The binder, a 75-residue minibinder, covered a patch of GDP-mannose pyrophosphatase from Adhaeribacter where a helix runs beside a β-strand. This surface mixes acidic side chains with lysines and small hydrophobic residues. All structures and binding outcomes here were computed, not measured.

Target sequence (possibly one domain of the enzyme): MKIKERKTVFNGFFRVENVTLEHKGNTLERDLVIPKNGVAALVFDTVKKEYILIEQYRLPAEKPLIEIVAGLVDKEHEKPEETIVREIEEETGYEVDKLEPIRCFYTTPGSYAEKIWLYYAEVSHKSGEGGGVDSEHEDIKTVTYTAEKLFEADFEDAKTLIAVLWEKSKACC

Starting binder: MRRERLIREIRRLAARRGFSIRVSGGKFFLYKGDEFVALLNADSDAAANALKEFLKSKRSNITVEDIVEFVRERQ

Predicted complex (target, then binder):
């Protein structure tokens, strides 16, 4: 497949392009949604021996979901690792002691260009209040899970499911 | 000034071993090329000096796994 043309057809919080492709003499058109990329982390409190997750309203689900800490890569010159460390501090109030990469992956590659960098993080000392940043109009709550609760819970968010399954597979070995 | 010189020396030593370091909020983010390797909390000069001495070691090669182990041992 060969890209011939890109046209921006919507430019709000998301950019949407109509892309013209050529394949073996045929012309195809596809709509492509280009978001900011994401970062996310499964956060473990090494003192309390509990995982720290976030509950927040999710419009597509029309209800609160429980998810791992996440944020957007939206600052120039900031690496994904720097972004997730900052997001953990802002959302939970904890300083990050350890950061381990899990995987980078496309979330919905059919027409949504988002990649997520997924991490495991350890914390031990709360230095702030958490709860998100007012200027971003975030209304989030922290929720804690023991390992047993975490592995038995029915999460509805893909990145959360991936992180929990990764952690479960590591613990069984 | 003293800390700034320490950080510059650490970056130089890391580069000679094929690693780069980004510094933010008292934390060292260690990379090999574009690949993230490890986070080191270095609020104190003790952790930063330990990294410096590790990078100065007589080992002919320092791998990603060596860096990960060094950081893990300092948890």
């Amino acid at each position: 497949m060969k890209i011939k043309e890109r046209k921006t057809v919507f430019n709000g919080f998301f950019r949407v392009e109509n892309v013209t492709l050529e394949h073996k003499g045929n012309t195809l058109e596809r709509d492509l949604v280009i978001p900011k990329n994401g970062v996310a982390a499964l956060v473990f409190d090494t003192v309390k021996k509990e995982y720290i997750l976030i509950e927040q309203y999710r419009l597509p689900a029309e209800k609160p979901l429980i998810e791992i800490v996440a944020g957007l890569v939206d600052k120039e010159h900031e690496k994904p690792e720097e972004t997730i460390v900052r997001e953990i501090e802002e959302e939970t109030g904890y300083e990050v002691d350890k950061l381990e990469p899990i995987r980078c992956f496309y979330t919905t590659p059919g027409s949504y260009a988002e990649k997520i960098w997924l991490y495991y993080a350890e914390v031990s000392h709360k230095s702030g209040e958490g709860g998100g940043v007012d200027s971003e109009h975030e209304d989030i709550k922290t929720v804690t899970y023991t390992a047993e609760k975490l592995f038995e819970a029915d999460f509805e968010d893909a990145k959360t499911l991936i992180a929990v399954l990764w952690e479960k597979s590591k613990a069984c070995c | 000034m003293r800390r700034e010189r320490l950080i510059r020396e650490i970056r130089r030593l890391a580069a000679r071993r094929g690693f780069s370091i980004r510094v933010s909020g008292g934390k060292f983010f260690l990379y090999k090329g574009d690949e993230f390797v490890a986070l080191l909390n270095a609020d104190s000069d003790a952790a930063a000096n330990a990294l410096k001495e590790f990078l100065k070691s007589k080992r002919s090669n320092i791998t990603v796994e060596d860096i990960v182990e060094f950081v893990r041992e300092r948890q």

The binder presented a three-stranded sheet. Its R22, F29 and Y31 faced the target's helix (E81, E82, V85) and the preceding loop (K79). Binder K27 reached target V85, E95 and V96, while F36, L39 and N41 lay along the target stretch from V96 to P101. Each variant was compared with the working design, the best so far.

## Variant 1: R22→Q/K27→I

Predicted binding deteriorated after R22→Q/K27→I. Binder R22 had formed a salt bridge with target E82 and a hydrogen bond to the H77 backbone, and K27 had paired with E95. The neutral replacements only grazed target K79 and V85, and binder N41 lost its hydrogen bond to the V96 backbone. Removing two positive charges from an acidic surface was a plausible cause.

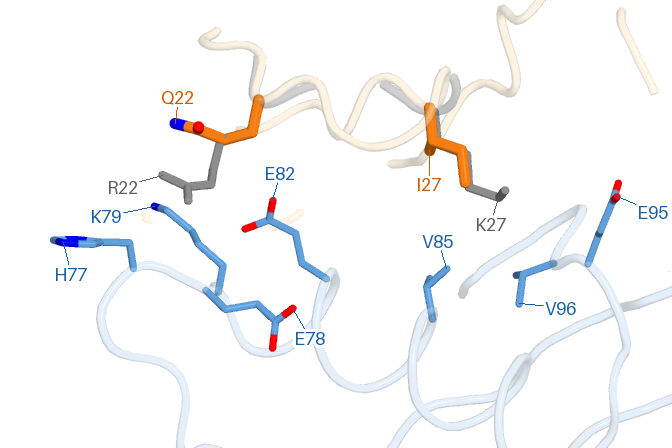
R22→Q/K27→I near target K79, E82, V85 and E95, with old side chains gray, new ones orange and target residues blue. These views use one predicted model apiece and draw its polar contacts as dashes; the text counts only contacts that most of the models share.

## Variant 2: Y31→W/L39→K

The computed verdict on Y31→W/L39→K was much weaker binding. Tryptophan still lay against target K79 and E81 but lacked the tyrosine's hydrogen bond to E81. Lysine at binder position 39 gave up leucine's packing on target K98 and L99, reaching V85 and the V96 backbone instead. Binder K27 also lost its salt bridge.

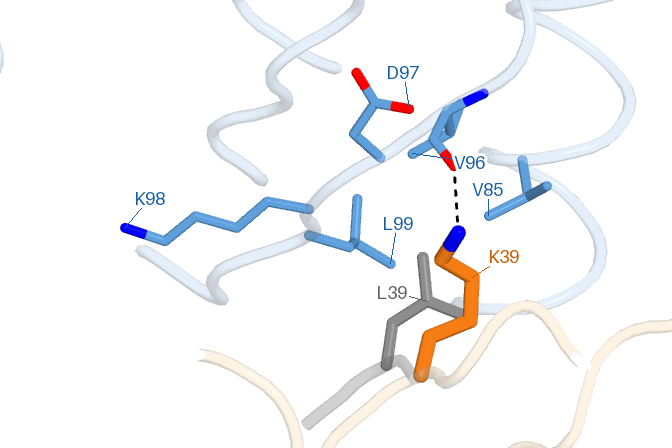
L39→K beside target V85, V96, K98 and L99.

## Variant 3: F29→T/F36→K

With F29→T/F36→K, the binder's predicted hold loosened sharply. Binder F29 had covered target E81, E82 and V85, and F36 had covered E81, L99 and P101. The variant could not be placed reliably, perhaps because neither replacement offered a broad nonpolar face.

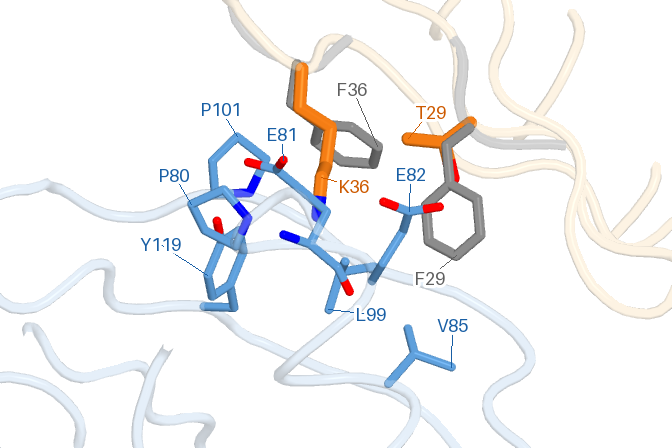
F29→T/F36→K laid onto the earlier pose, near target E81, V85, L99 and P101.

## Variant 4: K27→Q/F36→M

All told, K27→Q/F36→M was predicted to bind far more weakly, and its position on the target was uncertain. Glutamine could not supply binder K27's charge to target E95. Methionine kept position 36 hydrophobic but removed the flat ring that had rested on target L99 and P101.

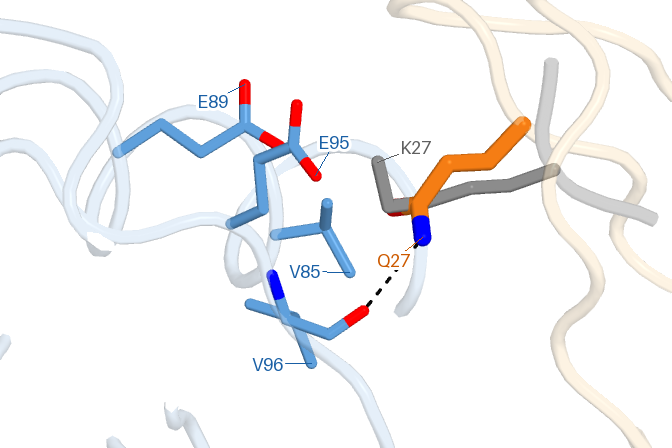
K27→Q near target V85, E89, E95 and V96.

## Variant 5: L39→P/R59→D

In short, the prediction for L39→P/R59→D was much worse, with no dependable binding arrangement. Binder R59, in a loop, had made no consistent target contact, whereas L39 had packed against target V96, K98 and L99. Proline lacks a backbone NH and fits strands poorly, making it the likelier culprit.

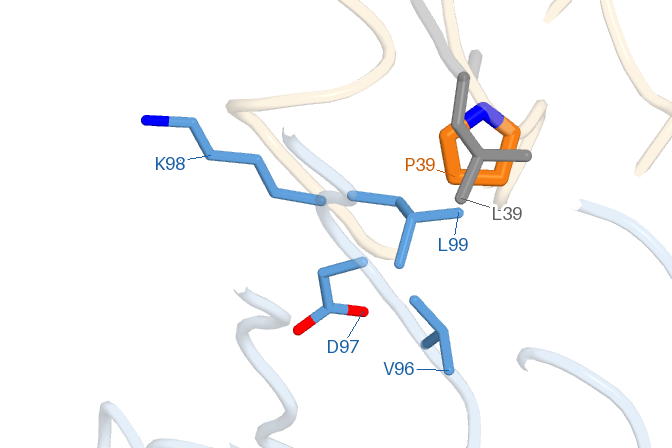
L39→P beside target V96, D97, K98 and L99.

## Variant 6: R22→A/K27→D

Modelled binding deteriorated greatly after R22→A/K27→D, and no clear pose emerged. Alanine removed the binder's salt-bridge partner for target E82. Aspartate put a negative charge where lysine had met target E95, probably turning attraction into repulsion.

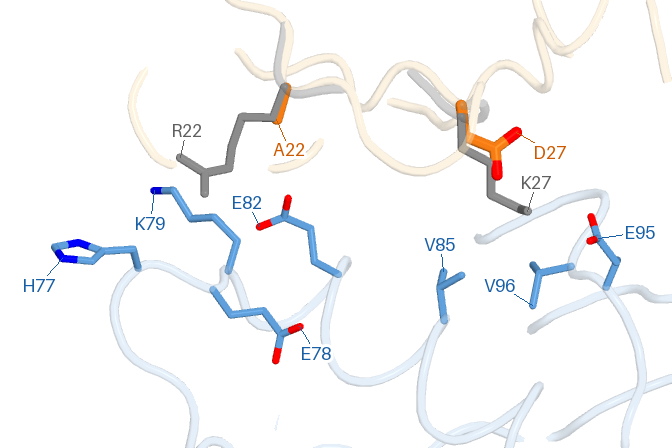
R22→A/K27→D laid onto the earlier pose, near target K79, E82 and E95.

## Variant 7: K27→R/F29→Y

For K27→R/F29→Y, the verdict was weaker predicted binding. Arginine paired with target E89 instead of E95 and hydrogen-bonded to the V96 backbone, while binder N41 lost its own bond there. Tyrosine kept phenylalanine's contacts with target E81, E82 and V85. With further contacts gained along the binder's third strand, the decline had no clear structural explanation.

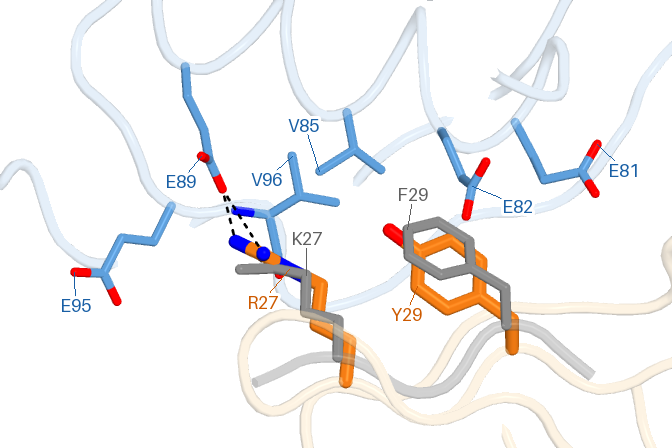
K27→R/F29→Y among target E81, E82, V85, E89 and E95.

## Variant 8: K27→E/Y31→M

K27→E/Y31→M greatly loosened the computed hold, leaving the binder's placement unresolved. Glutamate at position 27 would have faced like charge at target E95. Methionine offered neither the ring nor the hydroxyl that binder Y31 had presented to target K79 and E81.

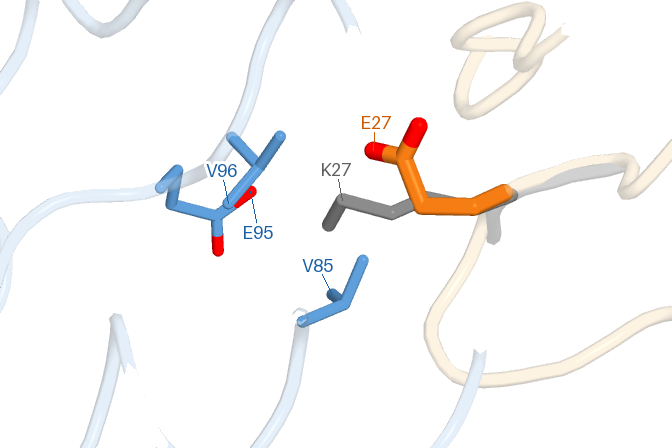
K27→E laid onto the earlier pose, near target V85, E95 and V96.

## Variant 9: D34→Q/F36→K

The D34→Q/F36→K variant was expected to bind more weakly overall. Binder D34, in a loop, had only brushed target K79, and neither new residue held a contact. Binder V37 took over packing on target E81 and P101, apparently an incomplete substitute for F36. The K27 salt bridge to target E95 also disappeared.

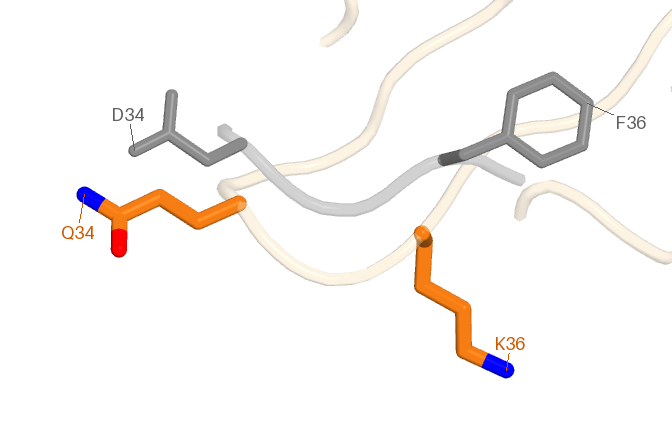
D34→Q/F36→K with the old binder laid onto the new pose, and no target residue close enough to draw.

## Variant 10: F29→Y/L39→E

Put briefly, F29→Y/L39→E was predicted to be far worse, and it yielded no trustworthy pose. Tyrosine added a hydroxyl near target E81 and E82. Glutamate put a charge where binder L39 had lain against target V96 and L99, probably a poor match for those nonpolar side chains.

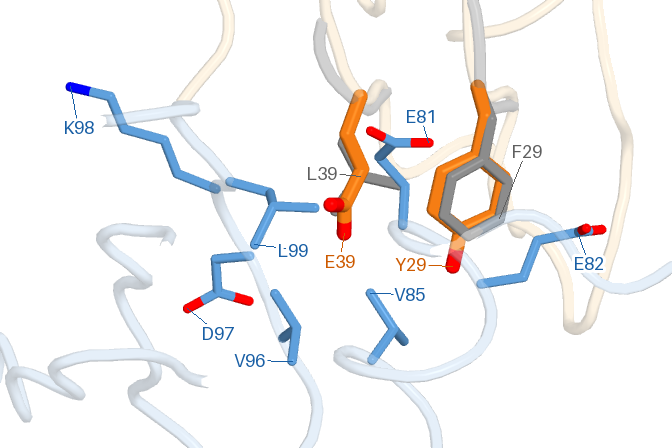
F29→Y/L39→E laid onto the earlier pose, near target E81, E82, V96 and L99.

## Variant 11: Y31→D/L39→H

Predicted binding fell steeply after Y31→D/L39→H, with no convincing placement on the target. Aspartate replaced a hydrogen-bond donor to target E81 with a like charge. Histidine made binder position 39 more polar beside target V96 and L99. Either could have hurt.

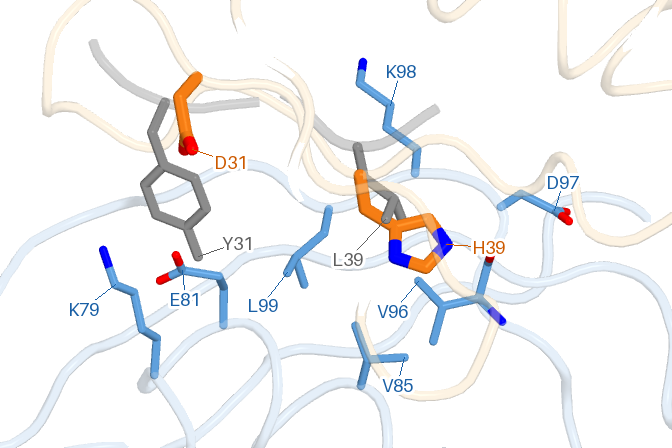
Y31→D/L39→H near target K79, E81, V96 and L99.

## Variant 12: R22→Q/V37→I

The computed verdict on R22→Q/V37→I was improved binding. Glutamine gave up the salt bridge to target E82, and I37 only brushed P101. However, binder M39's future site was not the only part of the strand involved: L39 and N41 gained backbone-to-backbone hydrogen bonds with target L99 and D97, and F36 reached Y119. Isoleucine favors strands and may have supported this pairing, though its effect was not isolated. This became the working design.

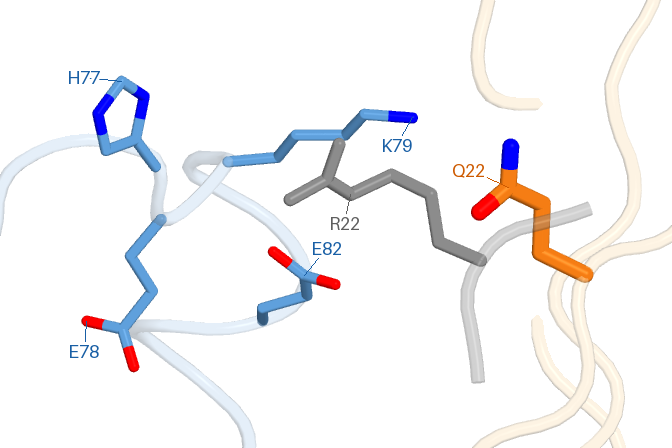
R22→Q near target H77, E78, K79 and E82.

## Variant 13: L39→M/A48→L

With L39→M/A48→L, the modelled hold loosened. Methionine retained leucine's contacts with target K98 and L99 and added V96, but binder N41 lost its hydrogen bond to the V96 backbone. Position 48, in the binder's second helix, made no consistent target contact before or after, so any effect there was presumably indirect.

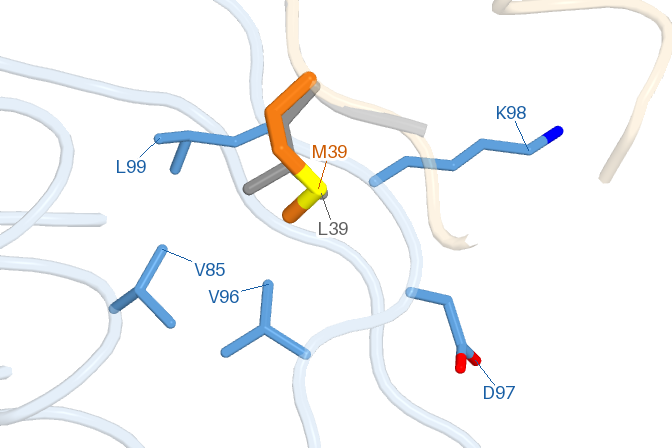
L39→M beside target V85, V96, K98 and L99.

## Variant 14: K27→R/Y31→F

On balance, K27→R/Y31→F was predicted to bind much more weakly. Arginine preserved the salt bridge that binder K27 by then made with target E89, but lost packing on V96. Phenylalanine kept the ring contacts of Y31 without its hydrogen bond to target E81. Binder L39's backbone bond to target L99 also vanished, suggesting a wider disturbance.

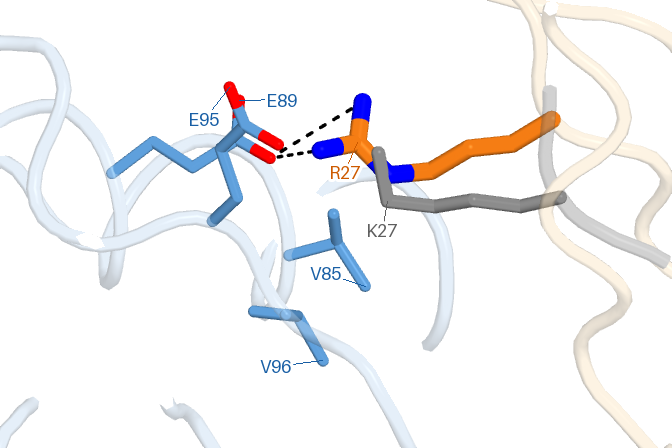
K27→R near target V85, E89, E95 and V96.

## Variant 15: S24→K/L39→M

In a word, the prediction for S24→K/L39→M was better. Binder S24, on the first strand, had made no lasting contact, whereas lysine formed a salt bridge with target E82. Methionine again added packing on target V96. Its opposite outcome in variant 13 suggested that the accompanying mutation mattered. Both mutations joined the working design.

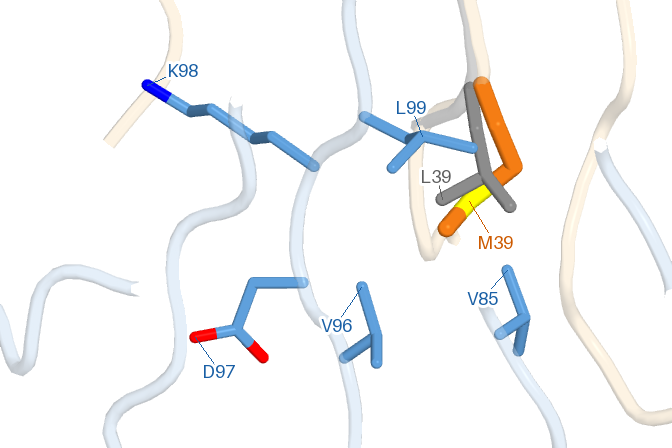
L39→M against target V85, V96, K98 and L99.

## Variant 16: Y31→V/E73→W

Computed binding deteriorated after Y31→V/E73→W. The short valine lost the packing on target K79 and E81, along with the hydrogen bond, which was the likelier cause. Position 73, in the binder's last helix, only skimmed target K98 as either residue.

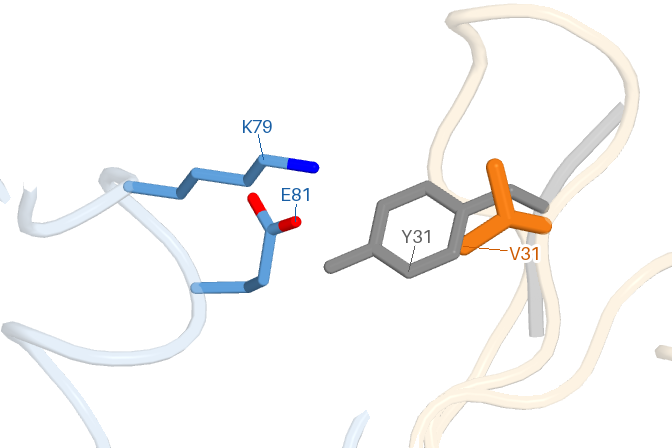
Y31→V near target K79 and E81.

## Variant 17: Q22→R/R74→Q

For Q22→R/R74→Q, the verdict was stronger predicted binding. Restoring binder R22 recovered its packing on target K79 and salt bridge with E82. Position 74, at the binder's tail, contacted target K98 through its backbone, so glutamine kept that hydrogen bond, perhaps with less repulsion from the lysine. Both mutations were carried forward.

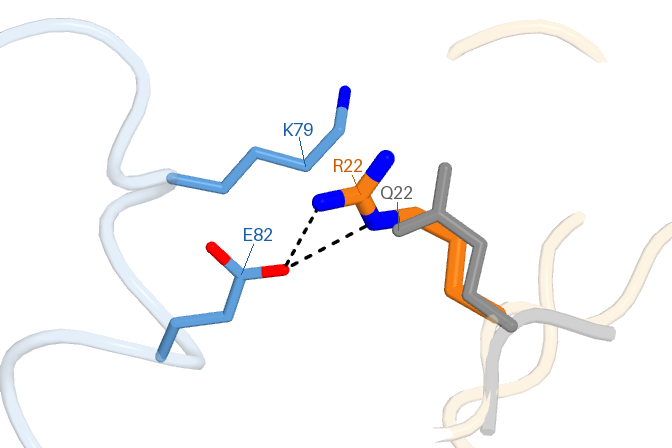
Q22→R beside target K79 and E82.

## Variant 18: F29→Y/L40→W

F29→Y/L40→W loosened the predicted hold considerably. Tyrosine again matched phenylalanine's contacts. Tryptophan at binder position 40 packed on target K98, which leucine had only grazed, and may have crowded its neighbors: binder V71 lost its packing on K98, and N41 its hydrogen bond to the target's V96 backbone.

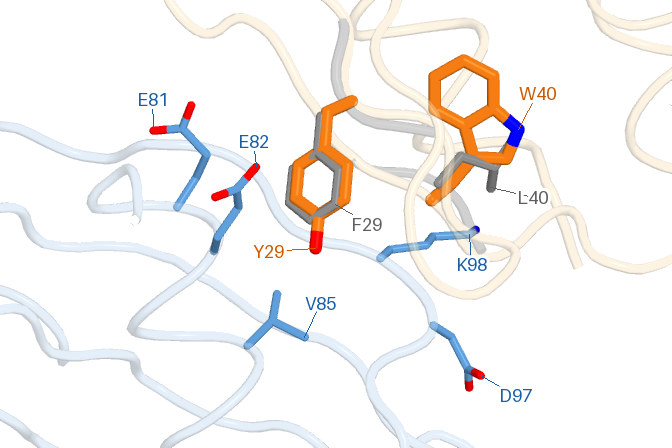
F29→Y/L40→W near target E81, E82, V85, D97 and K98.

## What the target wants

The best design was variant 17, which carried S24→K/V37→I/L39→M/R74→Q relative to the start. It was predicted to bind far better, with a confidently modelled interface.

Final binder: MRRERLIREIRRLAARRGFSIRVKGGKFFLYKGDEFIAMLNADSDAAANALKEFLKSKRSNITVEDIVEFVREQQ

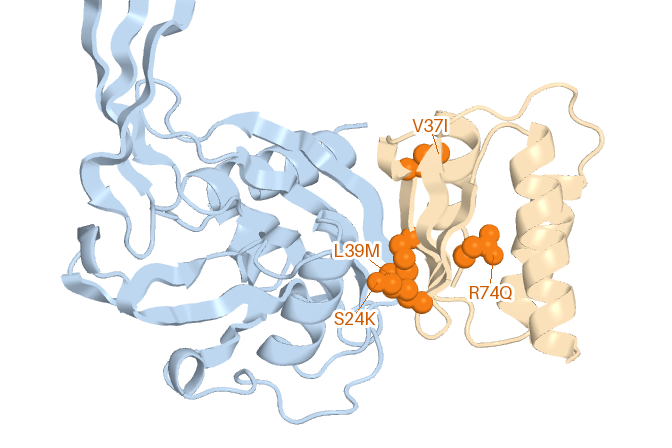
The final complex, with the target pale blue, the binder pale orange and side chains that differ from the start as orange spheres.

Mutations always came in pairs, so individual preferences remained inferences. The predictions favored positive charge facing the target's glutamates, with binder R22 at E82 and K27 at E89 and E95. R22 could be spared in one background, but every variant replacing K27 fared worse, even with arginine.

They also favored three binder rings: F29 over target E81, E82 and V85; Y31 over K79, with its hydroxyl bonded to E81; and F36 over L99, P101 and Y119. Position 39 suited leucine or methionine, packing near target V96, K98 and L99. Backbone hydrogen bonds from binder M39 and N41 joined the target's strand at L99 and D97. Binder V71, R72 and Q74 held target K98 through their backbones, and R72 also paired with E100.

The predictions argued against acidic residues at binder positions 27 and 31, and against proline or polar side chains at 39. They also disfavored losing any of the three rings, adding a hydroxyl at 29 or removing the one at 31.